The starting design was an antibody Fv modelled against a CENP-V/GFA domain-containing protein from leotiomyceta.

Target sequence: MPKGSCLCGQIQYEYTGEPTMTALCHCHACQKWCGATASSNLLLPRNQFELLQGTPKSFEKPGDSGKINKRSFCGTCGSSLFGELELMPQFVGIKAG

Starting design: VH: QVQLQESGPGLVKPSETLSLTCTVSGFSDKYYKDHWVRQAPGKGLEWLGVIWSNGNAHYNTPFTSRLTISVDTSKNQFSLKLSSVTAADTAVYYCARHRGLNSSHWGQGTLVTVSS VL: EIVLTQSPDFQSVTPKEKVTITCRASQSIYMKLHWYQQKPDQSPKLLIKHANLLLSGIPSRFSGSGSGTDFTLTINSLEAEDAATYYCQQTQGTETTFGQGTKLEIK

Computed backbone of the complex, before any changes:
Amino acid sequence: MPKGSCLCGQIQYEYTGEPTMTALCHCHACQKWCGATASSNLLLPRNQFELLQGTPKSFEKPGDSGKINKRSFCGTCGSSLFGELELMPQFVGIKAG
Amino acid sequence: QVQLQESGPGLVKPSETLSLTCTVSGFSDKYYKDHWVRQAPGKGLEWLGVIWSNGNAHYNTPFTSRLTISVDTSKNQFSLKLSSVTAADTAVYYCARHRGLNSSHWGQGTLVTVSS
Amino acid sequence: EIVLTQSPDFQSVTPKEKVTITCRASQSIYMKLHWYQQKPDQSPKLLIKHANLLLSGIPSRFSGSGSGTDFTLTINSLEAEDAATYYCQQTQGTETTFGQGTKLEIK
């Protein structure tokens, strides 16, 4: 099973199956969150994503629709890990490198 | 086949420390999280806290001053210590281990009575 | 703290009927809502994960729906063995919580 982690290794997660889609997000919030000109995301059904170790910190902010976007990261090393959208709660967006 | 079994004293005096151990058999993954949940007689489920296999723990807020959860990965055990107990802590205590979508395993529960 | 409120607290039901139990969260929990069944003198049993994912081995008469703050557990064509107390649980926060429970009894 594919696994991901933060830079320091304290947060571990896994995912299964094929991603529903891949996307680049150029919005200002994603640029600030990732420190890049675009954010790469693999969208997975929620039932294909699991935390294995550690509890991320999260930041919630309304998106353009007014629905909440939750961005999760390692509280120790700051690595961006995954995002969740209230508008599309059946999906989890993981950061692709 | 994964099995969980709670163990510890069934009777604890007020003001003392309630101590329980959950022993896990038939489980071999290094990634998991372990929960303690209790249920007072005739009442609903109350989550006490969780510990990840790496030792990071989180507690239900009312219990943060009295509760310690620990894990011993080499013995496949995890434990609960609840200090300064009162009659309100009388409950069936359940241990549970979760590993992703593939496993959610519960012990049978053990009644702990707090009485003089 | 995220509070989960179930409705009803208690329901007396006839076999073969459709049963609906609701769970309302005090704030959005996305789809991080799970349903448990607890029979007398038994430990809780996970039925549904992430609002609508039925676990392997659970009868297909059980289903779940909802997102955000409003969630529903449905039992189509109730069986006698479904008499139990049902709990919702949220895992959105670092502190998980359970609803107060809904007890189903057979008429």
């Amino acid at each position: 099973m594919p696994k991901g982690s933060c830079l320091c290794g304290q947060i571990q997660y896994e995912y299964t199956g094929e991603p529903t889609m891949t996307a680049l997000c150029h919005c200002h919030a994603c640029q600030k969150w990732c420190g890049a000109t675009a954010s790469s995301n693999l969208l997975l059904p929620r039932n294909q994503f699991e935390l294995l170790q550690g509890t991320p910190k999260s930041f919630e902010k309304p998106g353009d629709s007014g629905k909440i976007n939750k961005r999760s990261f390692c509280g120790t090393c700051g690595s961006s890990l995954f995002g969740e959208l209230e508008l599309m709660p059946q999906f989890v967006g993981i950061k692709a490198g | 086949q994964v099995q969980l079994q709670e163990s510890g004293p069934g009777l604890v005096k007020p003001s003392e420390t309630l101590s329980l151990t959950c022993t896990v058999s038939g489980f071999s993954d290094k990634y998991y999280k372990d929960h303690w949940v209790r249920q007072a007689p005739g009442k609903g489920l109350e989550w006490l806290g969780v510990i990840w296999s790496n030792g990071n723990a989180h507690y239900n807020t009312p219990f943060t001053s009295r509760l310690t959860i620990s894990v011993d990965t080499s013995k496949n055990q995890f434990s609960l210590k609840l200090s300064s107990v009162t009659a309100a802590d009388t409950a069936v205590y359940y241990c549970a281990r979760h590993r992703g979508l593939n496993s959610s395993h519960w012990g049978q529960g053990t009644l702990v009575t707090v009485s003089s | 703290e995220i509070v989960l409120t179930q409705s009803p607290d208690f329901q007396s039901v006839t076999p073969k009927e459709k049963v609906t139990i609701t769970c309302r969260a005090s704030q959005s929990i996305y789809m991080k809502l799970h349903w448990y069944q607890q029979k007398p003198d038994q430990s809780p049993k996970l039925l549904i994960k992430h609002a609508n994912l039925l676990l392997s081995g659970i009868p297909s008469r059980f289903s779940g729906s909802g997102s955000g703050t409003d969630f529903t557990l449905t039992i189509n064509s109730l069986e006698a063995e479904d008499a139990a107390t049902y709990y919702c649980q949220q895992t959105q926060g670092t502190e998980t919580t359970f609803g107060q429970g809904t007890k189903l009894e057979i008429k």

Residues are numbered sequentially along each chain. Binder residues carry the label VH or VL, and all others belong to the target.

VH lay along a target strand and the loop following it. VH Trp52 covered the stretch from Leu51 to Gly54 and, like VH His58, hydrogen-bonded to Thr55, while VH Tyr31 rested against Gln12, Leu52 and Gln53. In CDR-H3, VH Arg99 formed a salt bridge with Glu14, and VH Leu101 met Asn47 and Glu50.

VL held the neighbouring surface. VL Tyr30 lay against Lys70 and the stretch from Glu84 to Glu86, and VL Met31 reached Pro89 and Gln90. VL Lys32 paired with Glu84, VL Lys49 paired with Glu50, and VL Gln92 hydrogen-bonded to Lys70. All structures and effects described here were computed, and none was measured in an experiment.

## Variant 1: VH Asn56Glu

The VH Asn56Glu variant, modelled in complex with the target, was seemingly a stronger binder than the starting design. The asparagine in CDR-H2 had made no lasting contact. Glutamate lay against Gly54 and hydrogen-bonded to the backbone and side chain of Thr55, probably because its extra length brought good acceptors within reach of that loop. Elsewhere, VH Leu101 shifted from Asn47 to Gln48 and Phe49. This variant became the current lead.

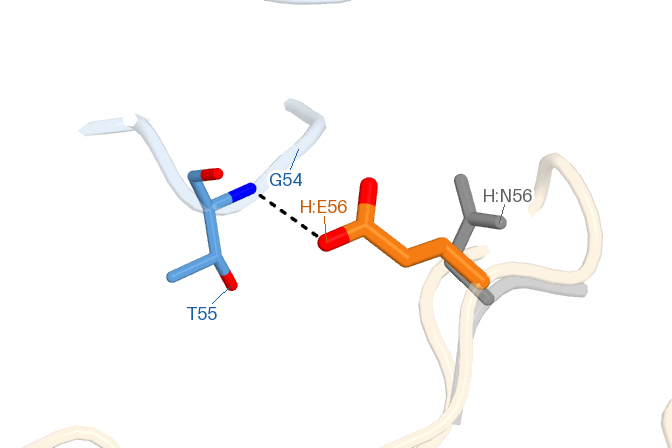
VH Asn56Glu beside target Gly54 and Thr55, with the old side chain in gray, the new one in orange and target residues in blue. In every panel, a dashed line is a polar contact in that particular model; some don't hold up in repeat predictions, and the text doesn't count them.

## Variant 2: VH Lys33Arg

The binder was next modified through VH Lys33Arg, and its predicted affinity held roughly steady. In CDR-H1, lysine had no stable partner, whereas arginine formed a salt bridge with Glu50. A surface charge pair may gain little more than it costs to strip water from the charges. The swap was not kept.

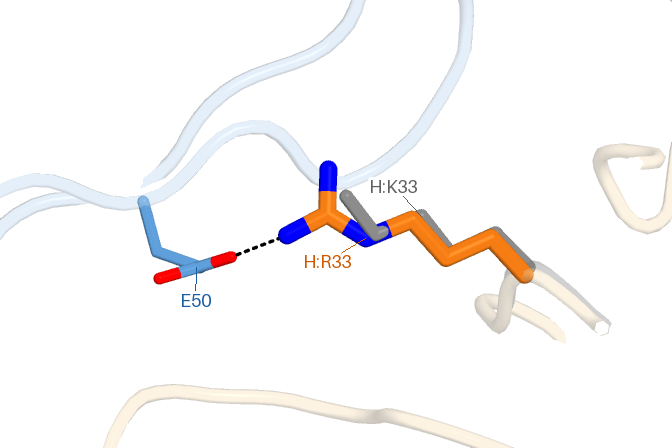
VH Lys33Arg with target Glu50.

## Variant 3: VH Gly100Ser

Our model estimated that VH Gly100Ser did not appreciably change binding. The CDR-H3 glycine had only brushed Glu14, Glu50, Leu51 and Leu52. Serine settled against Glu50, but neighbouring VH Leu101 left Gln48 and Phe49, so gain and loss may have cancelled. The current lead kept its glycine.

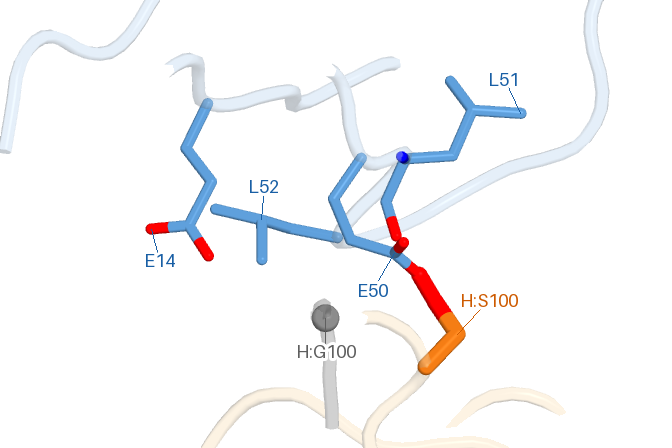
VH Gly100Ser among target Glu14, Glu50, Leu51 and Leu52.

## Variant 4: VH Glu56Leu

With VH Glu56Leu, interaction with the target was predicted to be less favourable. Leucine merely grazed Gly54, and its hydrocarbon side chain could not replace glutamate's hydrogen bonds to Thr55. VH Trp52 also lost its bond to that threonine. The position seemed to need polar atoms as well as reach, and glutamate stayed.

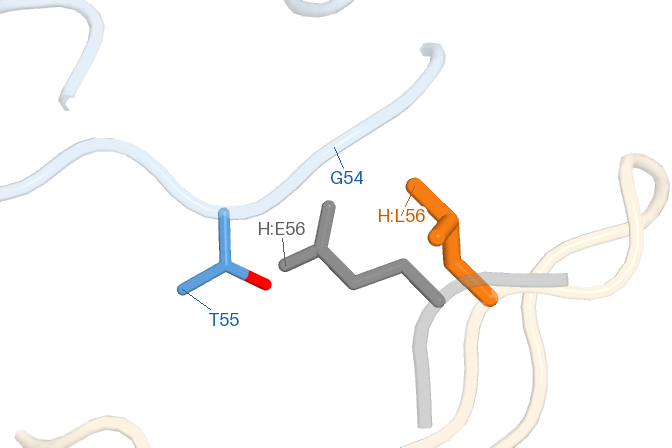
VH Glu56Leu next to target Gly54 and Thr55.

## Variant 5: VL Met31Asp

The VL Met31Asp variant was predicted to lose affinity. Methionine in CDR-L1 had rested against Pro89 and Gln90. Aspartate kept Pro89, gave up Gln90 and formed a salt bridge with Arg46, while VH Leu101 came away from Gln48 and Phe49. The new charge pair apparently did not repay the lost packing, and the swap was dropped.

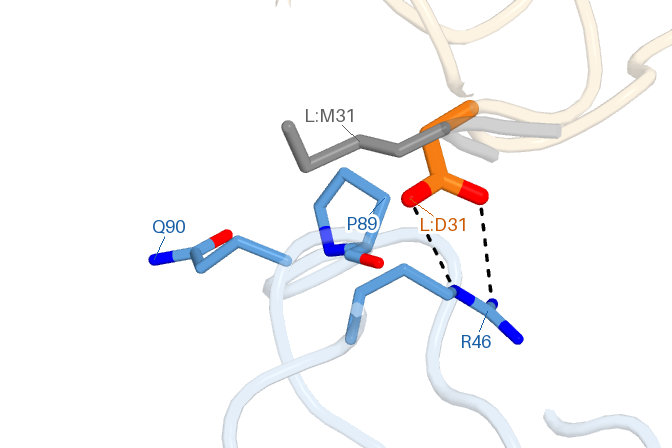
VL Met31Asp with target Arg46, Pro89 and Gln90.

## Variant 6: VL Met31Ala

According to the structural model, VL Met31Ala increased binding. In place of methionine's side-chain contacts with Pro89 and Gln90, alanine touched Arg46 and made a backbone-to-backbone hydrogen bond with Pro89. VL His50 gained a bond to the Phe49 backbone, although VL Ser28 lost its bond to Glu86. A small side chain probably let the main chains approach each other. This variant, which also carried VH Asn56Glu, became the current lead.

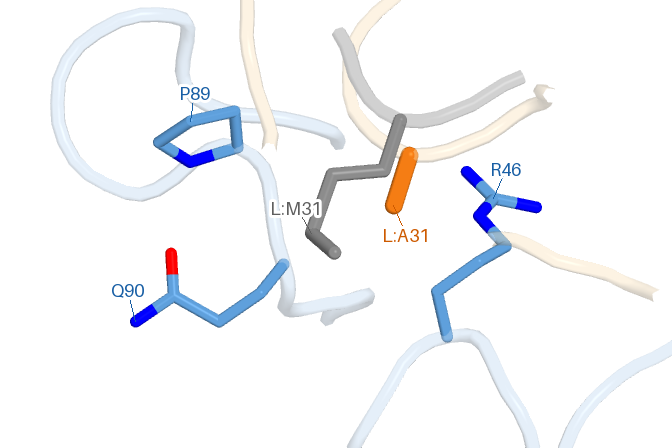
VL Met31Ala with target Arg46, Pro89 and Gln90.

## Variant 7: VL Tyr30Trp

Modelled on the target, the VL Tyr30Trp variant appeared to be a weaker binder. In the current lead, this CDR-L1 tyrosine lay across Glu84, Leu85, Glu86 and Pro89. Tryptophan added Ile68 and Lys70 but left Pro89, and VL Ala31 slipped off Arg46. The larger ring may have reseated the loop less favourably. Tyrosine was retained.

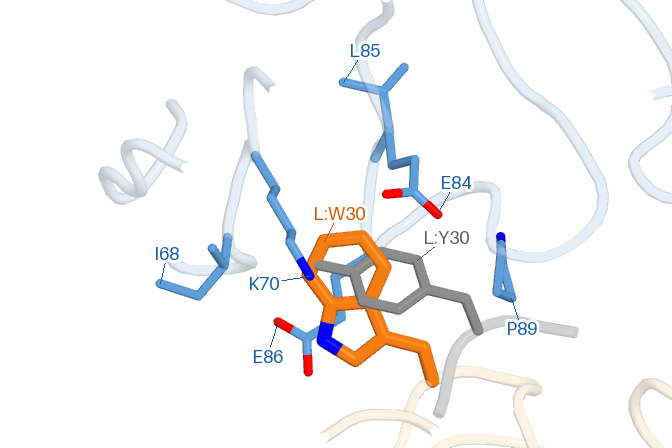
VL Tyr30Trp among target Ile68, Lys70, Glu84, Leu85, Glu86 and Pro89.

## Variant 8: VH Trp52Thr

When the binder was modified through VH Trp52Thr, its computed affinity fell. The CDR-H2 tryptophan had spanned Leu51 to Gly54 and hydrogen-bonded to Thr55, whereas threonine made no persistent contact. VH Glu56 also lost its bond to the Thr55 backbone. A short side chain presumably could not cover the surface that the broad indole ring had, so the swap was set aside.

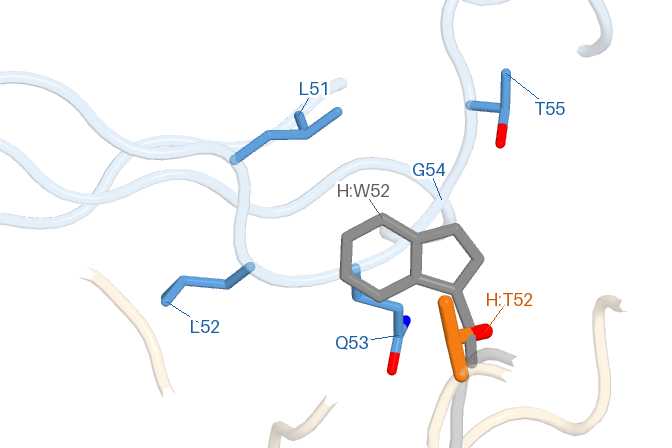
VH Trp52Thr along target Leu51 to Thr55.

## Variant 9: VL Ser28Tyr

Our model estimated that VL Ser28Tyr diminished binding. Tyrosine kept serine's contact with Glu86 and added a hydrogen bond to its backbone. Further along CDR-L1, however, VL Ala31 lost its Arg46 contact and its Pro89 bond, and VL His50 lost its bond to Phe49. These contacts had arrived with the alanine, suggesting that the bulky ring undid that close fit. Serine stayed.

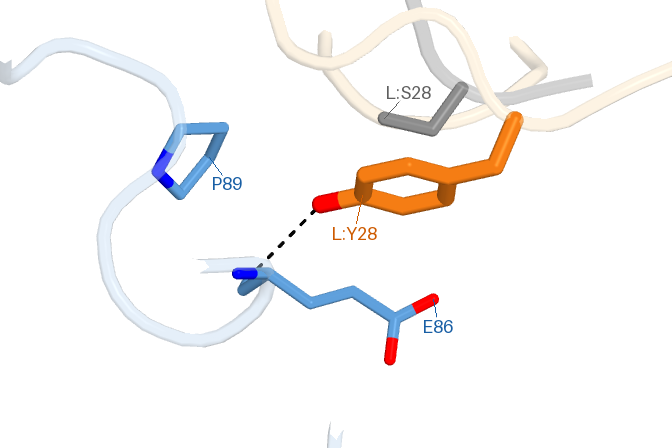
VL Ser28Tyr near target Glu86 and Pro89.

## Variant 10: VL Ala31Lys

Under VL Ala31Lys, the modelled interaction was disfavoured. Lysine lay against Pro89 and Gln90, much as methionine had, and gave up alanine's backbone bond and Arg46 contact. VH Leu101 also lost its hold on Glu14, Gln48 and Glu50. Length was a likely cause, and a positive charge near Arg46 may have added to the cost. The current lead was unchanged.

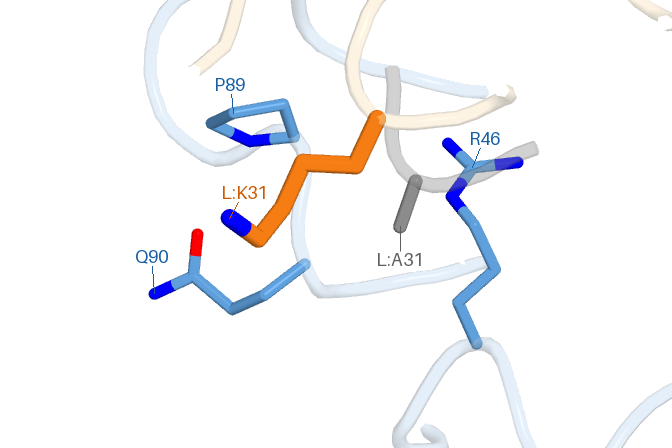
VL Ala31Lys with target Arg46, Pro89 and Gln90.

## Variant 11: VH Glu56Leu alongside VL Ala31

VH Glu56Leu, now made in the lead carrying VL Ala31, was predicted to lose affinity. Leucine only skimmed Gly54 and Thr55, and glutamate's hydrogen bonds disappeared. The same result in a different background strengthened the inference that those bonds mattered, and glutamate remained.

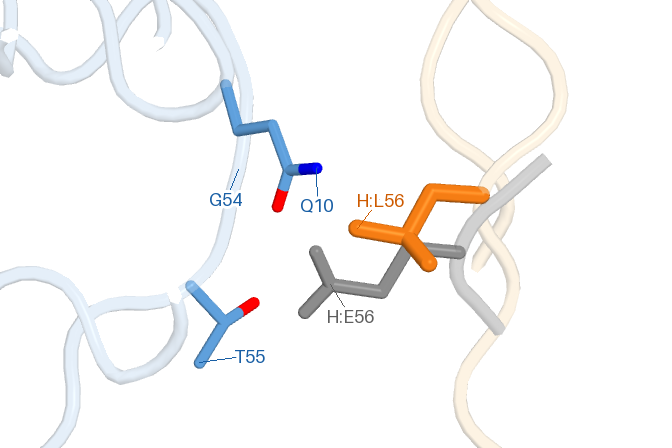
VH Glu56Leu with target Gln10, Gly54 and Thr55.

## Variant 12: VL Ala31Asn

According to the structural model, VL Ala31Asn decreased binding. Asparagine hydrogen-bonded to Arg46 and touched Pro89, but lacked alanine's backbone bond to that proline. Methionine, aspartate and lysine had lacked it too, suggesting that small size counted for more here than a polar partner for Arg46. Alanine was kept.

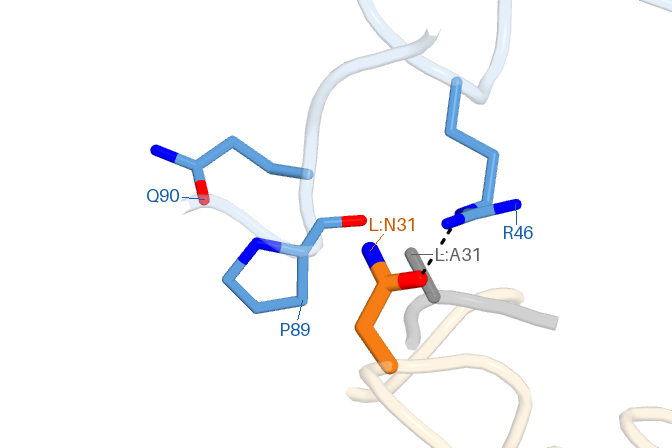
VL Ala31Asn with target Arg46, Pro89 and Gln90.

## Variant 13: VL Tyr30His

In the modelled complex, the VL Tyr30His variant seemed a weaker binder. Histidine still covered Glu84 to Glu86 but no longer met Pro89. CDR-H3 gained polar contacts with Glu50, while VH Glu56 lost its bond to the Thr55 backbone. With a smaller and a larger ring each missing Pro89, tyrosine appeared to fit this surface better, and it stayed.

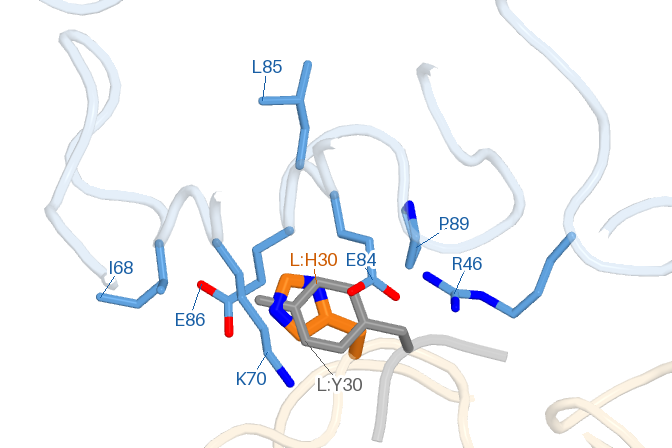
VL Tyr30His among target Arg46, Ile68, Lys70, Glu84 to Glu86 and Pro89.

## Variant 14: VL Gln92Tyr

The binder was then altered through VL Gln92Tyr, and its predicted affinity dropped. The CDR-L3 glutamine had hydrogen-bonded to Lys70. Tyrosine leaned against that lysine and bonded to Glu60 instead. As no other contacts changed, the amide was probably the better partner for the lysine's charged tip. The swap was not carried forward.

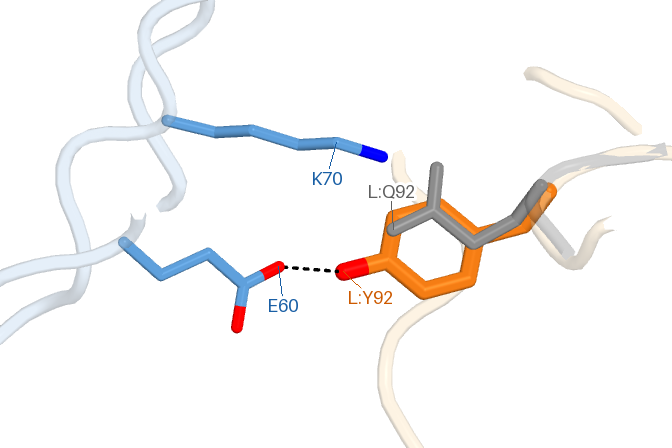
VL Gln92Tyr with target Glu60 and Lys70.

## Variant 15: VL Lys49Thr

By our model's estimate, VL Lys49Thr reduced binding. This framework lysine had formed a salt bridge with Glu50, whereas the short, neutral threonine found no regular partner. The backbone bonds from VH Leu101 to Glu14 and from VL Ala31 to Pro89 also vanished, so the charge pair may have helped position the whole Fv. Lysine was retained.

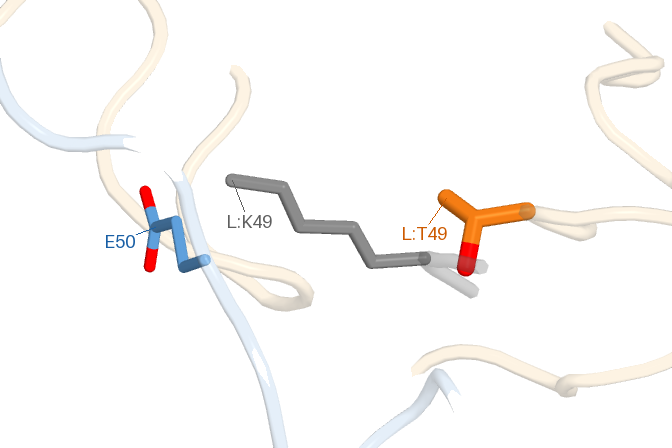
VL Lys49Thr with target Glu50.

## Variant 16: VH Gly100Lys

With VH Gly100Lys, the predicted interaction was essentially unaffected. Where glycine had made only glancing contact, lysine lay against Glu14 and Glu50, forming a salt bridge with the former and a backbone hydrogen bond with the latter. VH Lys33 also paired with Glu50. However, VH Tyr31 left Gln12 and Gln53, and VH Trp52 lost its bond to Thr55. The changes seemed to offset each other, and the current lead stood.

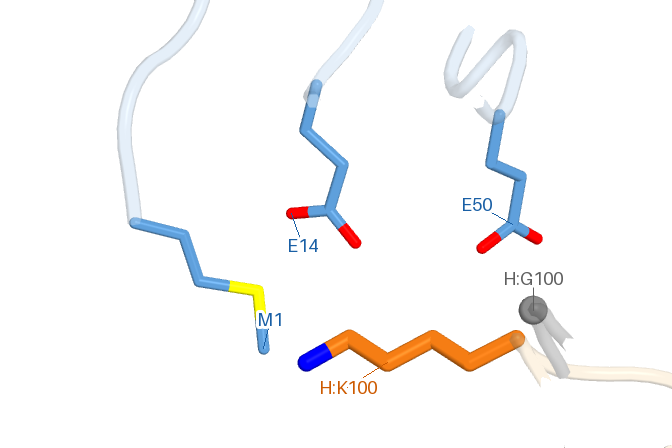
VH Gly100Lys with target Met1, Glu14 and Glu50, the old binder overlaid on the new pose.

## The best design and what the predictions favoured

The best design was variant 6, which combined VH Asn56Glu with VL Met31Ala. It was predicted to bind far better than the starting design, although its interface was modelled with only moderate confidence.

Final design: VH: QVQLQESGPGLVKPSETLSLTCTVSGFSDKYYKDHWVRQAPGKGLEWLGVIWSNGEAHYNTPFTSRLTISVDTSKNQFSLKLSSVTAADTAVYYCARHRGLNSSHWGQGTLVTVSS VL: EIVLTQSPDFQSVTPKEKVTITCRASQSIYAKLHWYQQKPDQSPKLLIKHANLLLSGIPSRFSGSGSGTDFTLTINSLEAEDAATYYCQQTQGTETTFGQGTKLEIK

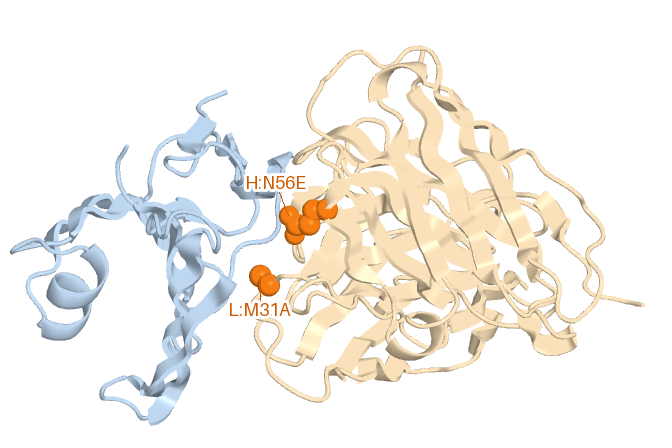
The whole final complex, with the target in pale blue, the binder in pale orange and the side chains from VH Asn56Glu and VL Met31Ala as orange spheres.

On VH, the predictions favoured a broad aromatic ring, VH Trp52, across target Leu51 to Gly54, and a long hydrogen-bond acceptor, VH Glu56, facing Thr55. On VL, they favoured tyrosine at position 30 over Glu84 to Glu86 and Pro89, with a small alanine at position 31 that seemed to let the backbone reach Pro89. They also preferred the positive charge of VL Lys49 at Glu50 and the amide of VL Gln92 at Lys70. VH Tyr31, VH His58, VH Arg99, VH Leu101, VL Lys32 and VL His50 were also part of the interface, but were never swapped.

The predictions argued against leucine at VH 56, shrinking VH Trp52 or VL Lys49, changing the ring at VL 30, and placing larger side chains at VL 28, VL 31 or VL 92. Extra salt bridges from VH 33 or VH 100 brought no clear benefit, and one from VL 31 came with weaker predicted binding. Overall, they favoured hydrogen bonds to the backbone of the target's loops at Thr55 and Pro89, with the neighbouring aromatic residues left in place.